Engineer: The target is exodeoxyribonuclease 7 small subunit from Gemmatimonadota: MATFEQVLARLEEIVEEMNRDQVPLDRALALFEEGIGHLRQATAELGRAEAAVKVLTERTDGVLEATALGE

The starting minibinder is: MSKPRRVAMAFLEFLNENKHKMSRELQVKLLILAAEMYIYVEEGEYDEARRALREFIEEYAEHADWDELEEAIEEILND

In silico complex, binder last:
């Protein structure tokens, strides 16, 4: 679903820019809130914030599995 | 600054200070939690926000020192 992909893309952009030290925190907050706008839309469609977050977590599959392997 | 924005800023400040210790995937997961808590706090669901944070920290306890984040969040929620 494009809405969840938009949230992930925005959050990944924030992480990438912060790791390059290219974004002041004010700008990071603005980017984050744009991502929240997309998440609100997804939350309204699913009816719950928890459900929307579970979808995002599933779309980022591999992070928890990598943690199990690299810990 | 509104409470949801304060929560988001606390997460971003923590991320910026600790990014060198965390994988990119964990950093993204941290921001997903921040988004969930932002929405909970907007809705006045402070107990749900606290639970989400606690569960995340328990799952990733060994990956960072979460104390500063926990303290910042509790200060915001109790303010």
């Amino acid at each position: 679903m494009a809405t969840f992909e938009q949230v992930l893309a925005r959050l990944e952009e924030i992480v990438e820019e912060m790791n390059r030290d290219q974004v002041p925190l004010d700008r990071a907050l603005a980017l984050f809130e744009e991502g929240i706008g997309h998440l609100r839309q997804a939350t309204a469609e699913l009816g719950r914030a928890e459900a929307a977050v579970k979808v995002l977590t599933e779309r980022t599959d591999g992070v928890l599995e990598a943690t199990a392997l690299g810990e | 600054m509104s409470k949801p924005r304060r929560v988001a800023m606390a997460f971003l400040e923590f991320l910026n200070e600790n990014k060198h210790k965390m994988s990119r995937e964990l950093q993204v997961k941290l921001l997903i939690l921040a988004a969930e808590m932002y929405i909970y706090v907007e809705e006045g669901e402070y107990d749900e926000a606290r639970r989400a944070l606690r569960e995340f920290i328990e799952e990733y306890a060994e990956h960072a020192d979460w104390d500063e984040l926990e303290e910042a969040i509790e200060e915001i929620l109790n303010d």

Analyst: Every structure and outcome here comes from a prediction model, with no binding measured.

Engineer: What does V28→L do, in the binder's second helix?

Analyst: Predicted binding is essentially unchanged. Valine rests against target E12 and V15, while the longer leucine trades V15 for L11. The starting design remains the incumbent.

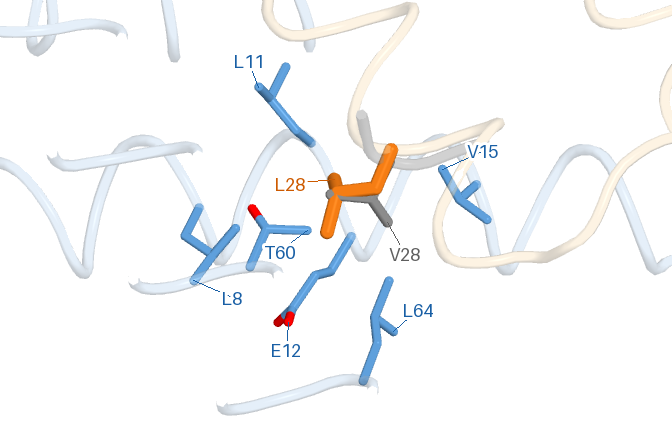
V28→L near target L11, E12 and V15, with the old side chain gray, the new one orange and target residues blue. Throughout, dashed lines are the polar contacts of just the one model drawn; the text goes by what most predictions agree on, which may be fewer bonds.

Engineer: And V28→L with A35→E and E36→A, along the same helix?

Analyst: This design comes out ahead in the prediction and becomes the incumbent. Binder A35 touches only target F32; glutamate also reaches L11, G35 and I36, and hydrogen-bonds to the I36 backbone. Binder A36 keeps the contact with target V53. Since V28→L alone is neutral, the gain probably needs one or both of the other edits.

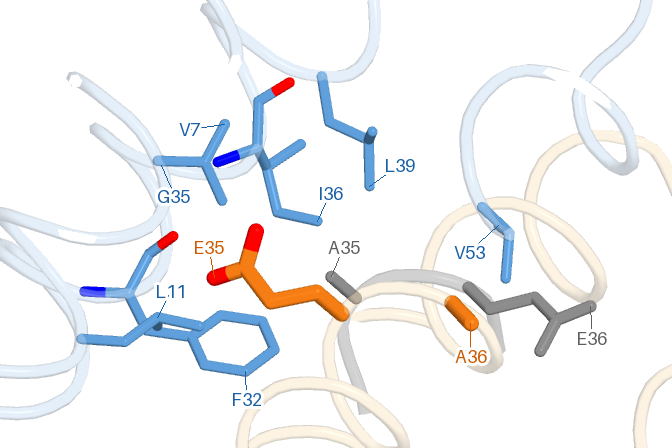
A35→E and E36→A with target L11, F32, G35, I36 and V53.

Engineer: What about I32→R, midway along that helix?

Analyst: It scores far below the incumbent. Isoleucine lies against target L56 and T60. Arginine hydrogen-bonds to the target backbone at V55 and L56 but loses T60, and its charge probably suits this largely nonpolar patch poorly.

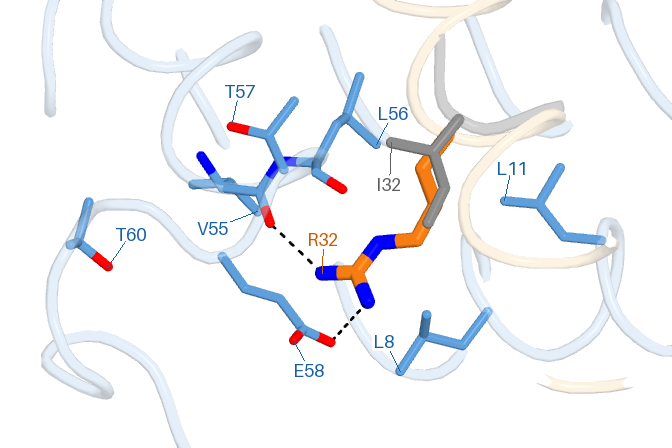
I32→R with target V55, L56 and T60.

Engineer: Suppose L12→Q, in the first helix, joins L28→M and K29→A?

Analyst: Predicted binding is greatly reduced, and the model cannot place the binder reliably. In the incumbent, binder L12 meets target A28 and L29, binder L28 meets target L11, E12 and T60, and binder K29 meets target L64. Lost nonpolar packing is plausible, but no edit can be singled out.

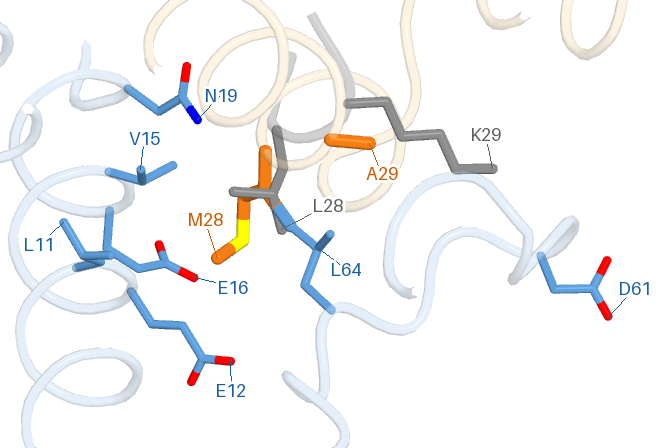
L28→M and K29→A with target L11, E12 and L64.

Engineer: How does K29→R fare alone?

Analyst: It is expected to enhance affinity, and joins the incumbent. Arginine keeps lysine's contact with target L64 and adds a salt bridge to target D61. Its broad, charged tip probably reaches that carboxylate more readily.

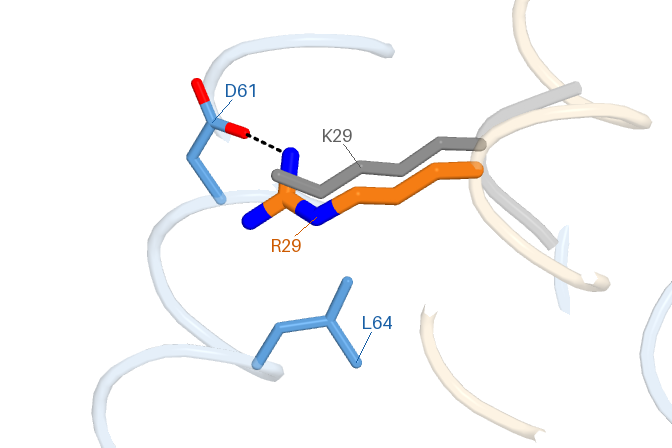
K29→R with target D61 and L64.

Engineer: What of L31→M, A36→V and I39→L, all in the second helix?

Analyst: Together they come out far behind in the prediction. Methionine keeps target L11 but loses I14, leucine keeps target L39 and A49 but loses I36, and valine still touches target V53. This design cannot separate their effects.

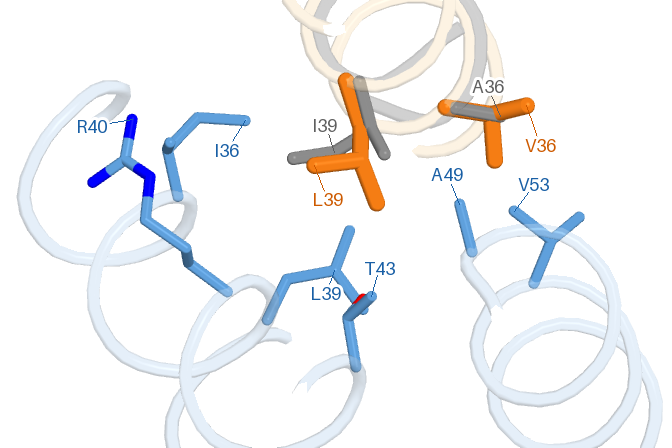
I39→L and A36→V with target I36, L39, A49 and V53.

Engineer: And L31→V by itself?

Analyst: That is expected to reduce affinity sharply. Leucine spans target L11 and I14, whereas valine touches only L11. The shorter side chain may leave this hydrophobic space underfilled.

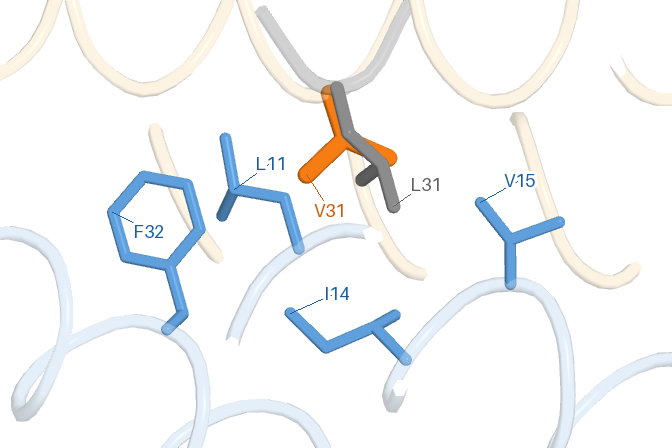
L31→V with target L11 and I14.

Engineer: What if the charge is reversed with E35→K?

Analyst: The design scores far below the incumbent. Lysine extends to target V7 and L39, but loses G35 and moves its backbone hydrogen bond from target I36 to F32. A positive charge may be poorly accommodated among these nonpolar residues.

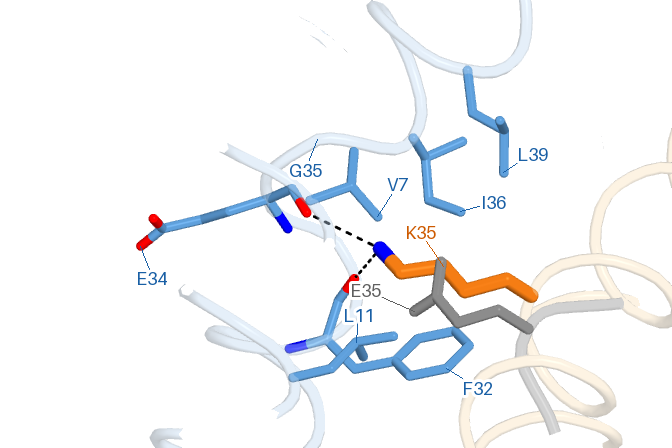
E35→K with target V7, F32, G35, I36 and L39.

Engineer: How about L31→M and A36→V with M37→I?

Analyst: Predicted binding is reduced. Methionine again loses target I14, valine stays on target V53, and binder position 37 has no lasting target contact with either residue. Binder Y40 also loses its contact with target E50, as it does in the other design carrying A36→V.

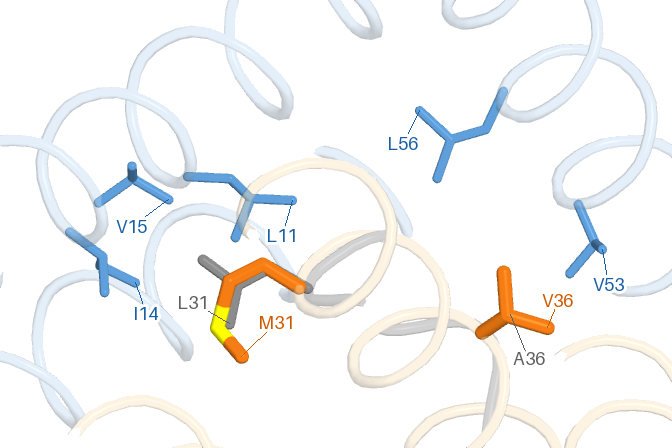
L31→M and A36→V with target L11, I14 and V53.

Engineer: And L31→M and I39→L with M1→P, at the binder's tip?

Analyst: This scores about level with the incumbent, which stays. Binder position 1 makes no steady contact either way, and leucine keeps isoleucine's target partners, I36, L39 and A49. Methionine still misses target I14, so losing that contact cannot alone explain the drop with L31→V. Suspicion for the earlier L31→M combinations shifts to A36→V, though it is never isolated.

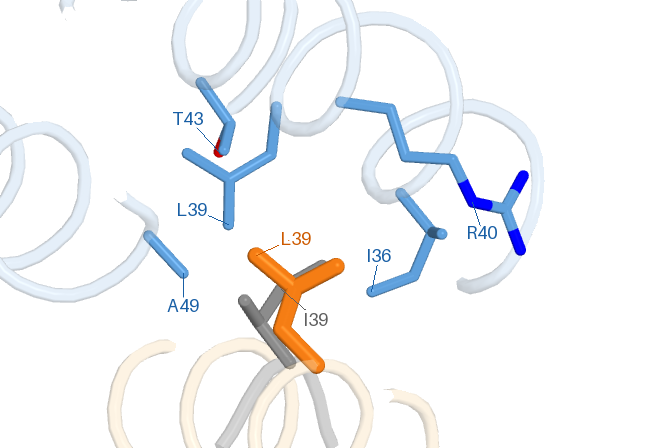
I39→L with target I36, L39 and A49.

Engineer: What does E35→M give?

Analyst: It comes out behind in the prediction. Methionine retains glutamate's neighbors and adds target V7 and L39, but gives up the hydrogen bond to the target I36 backbone. Extra nonpolar contact apparently does not make up for it.

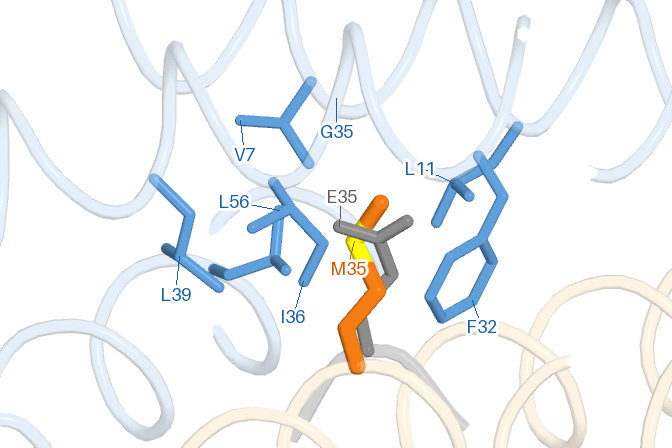
E35→M with target V7, L11, F32, I36 and L39.

Engineer: What happens with L12→K, A34→L and E35→Y?

Analyst: Predicted binding is severely reduced, with no trustworthy arrangement of the complex. The edits put a charge where binder L12 meets target I14, A28 and L29, and add bulk at both positions beside target F32. Any of them could be responsible.

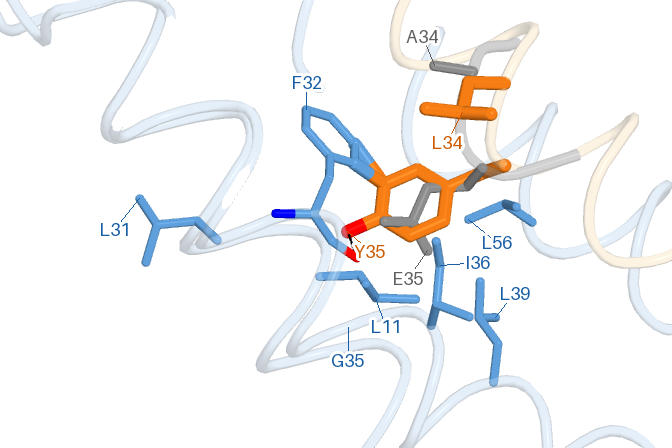
E35→Y and A34→L with target L11, F32 and I36.

Engineer: And the shorter side chains of E25→D, Q27→D and E42→D?

Analyst: They are expected to reduce affinity. Binder D25 still touches target L64, and binder D42 keeps the salt bridge to target R40. Binder D27 holds target V15 but loses glutamine's hydrogen bond to N19, a possible cause that is not tested alone.

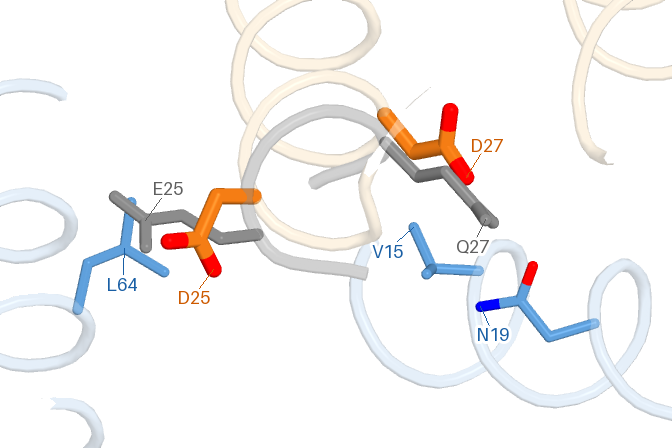
Q27→D and E25→D with target V15, N19 and L64.

Engineer: What about removing the charge with E35→Q?

Analyst: Predicted binding barely moves, so glutamate stays. Glutamine preserves the hydrogen bond to the target I36 backbone, adds one to the F32 backbone and touches V7. Shape and hydrogen bonding seem to matter here more than negative charge.

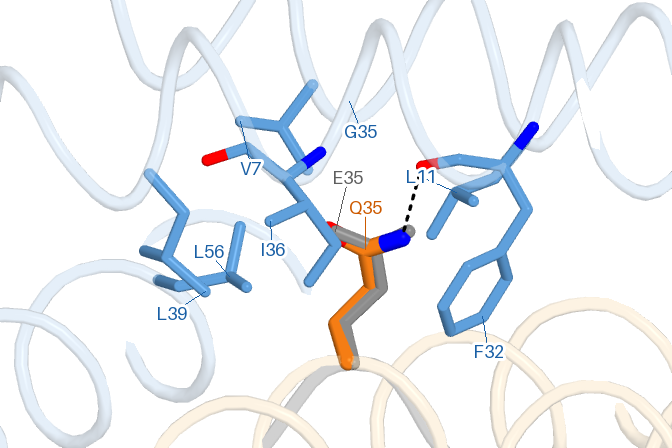
E35→Q with target V7, F32 and I36.

Engineer: How do L28→R, E35→A and Y40→L do together?

Analyst: They score far below the incumbent. Arginine forms a salt bridge with target E12 but leaves L11, and alanine keeps only target F32. Tyrosine lies against target E50 and V53, while leucine merely grazes A49. Packing thins at each site, so the blame may be shared.

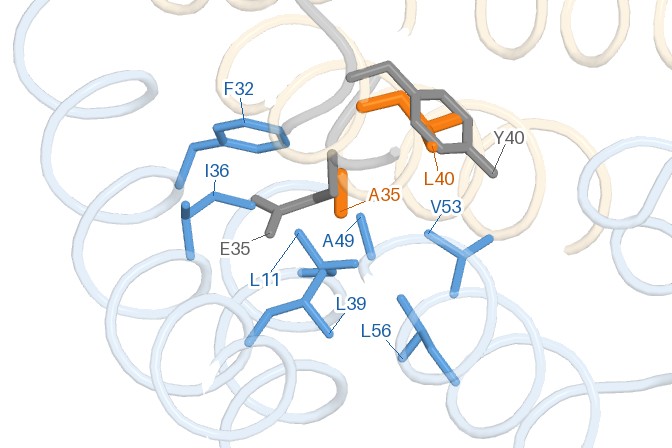
E35→A and Y40→L with target L11, F32, A49 and V53.

Engineer: And E42→W, late in the second helix?

Analyst: It is expected to leave affinity about the same, and is not kept. Tryptophan lies against target R40 in place of glutamate's salt bridge, suggesting that this charge pair is replaceable.

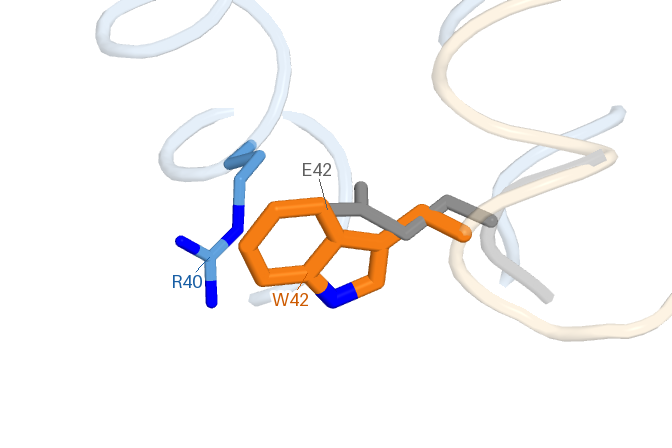
E42→W with target R40.

Engineer: What of R29→F, E35→A and A36→E?

Analyst: That design comes out far behind in the prediction. Phenylalanine swaps the target D61 salt bridge and L64 contact for T57 and T60. Alanine again touches only target F32, and glutamate stays against target V53. This removes features of both earlier gains, though their shares are unknown.

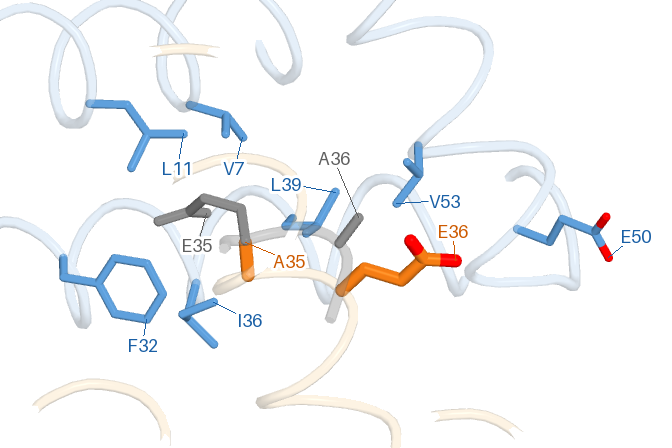
E35→A and A36→E with target L11, F32, I36 and V53.

Engineer: Which design is best overall?

Analyst: The incumbent carrying V28→L, K29→R, A35→E and E36→A. It scores far above the start, with a confidently modelled interface. Its sequence is: MSKPRRVAMAFLEFLNENKHKMSRELQLRLLILAEAMYIYVEEGEYDEARRALREFIEEYAEHADWDELEEAIEEILND

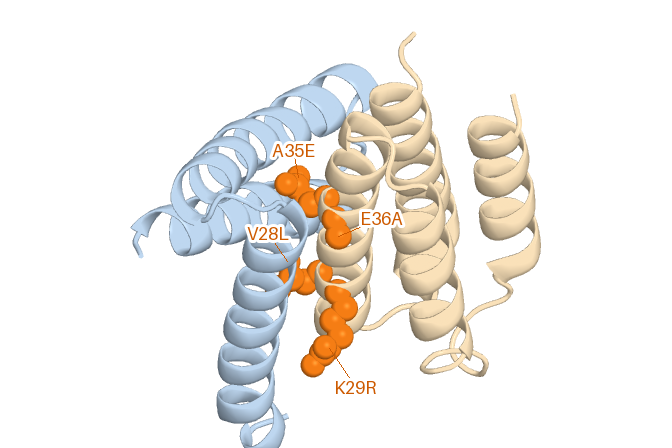
The final complex, target pale blue and binder pale orange, with side chains that differ from the start as orange spheres.

Engineer: So what does this target want from a binder?

Analyst: The predictions favor a nonpolar core with well-placed polar contacts. Binder L12, L28, L31, I32 and I39 cover a target surface that includes L11, I14, L29, I36, L39 and L56. Binder position 35 does best with glutamate or glutamine, hydrogen-bonded to the target I36 backbone, and position 29 with arginine paired to target D61. Binder position 28 tolerates valine and position 42 tryptophan, while methionine at 31 and leucine at 39 pass in one combination.

On the binder, the predictions disfavor arginine at 32, valine at 31, and lysine or methionine at 35. With less certainty, since the evidence comes from combined edits, they favor keeping position 12 hydrophobic, positions 34 and 36 small, and Q27 and Y40 in place.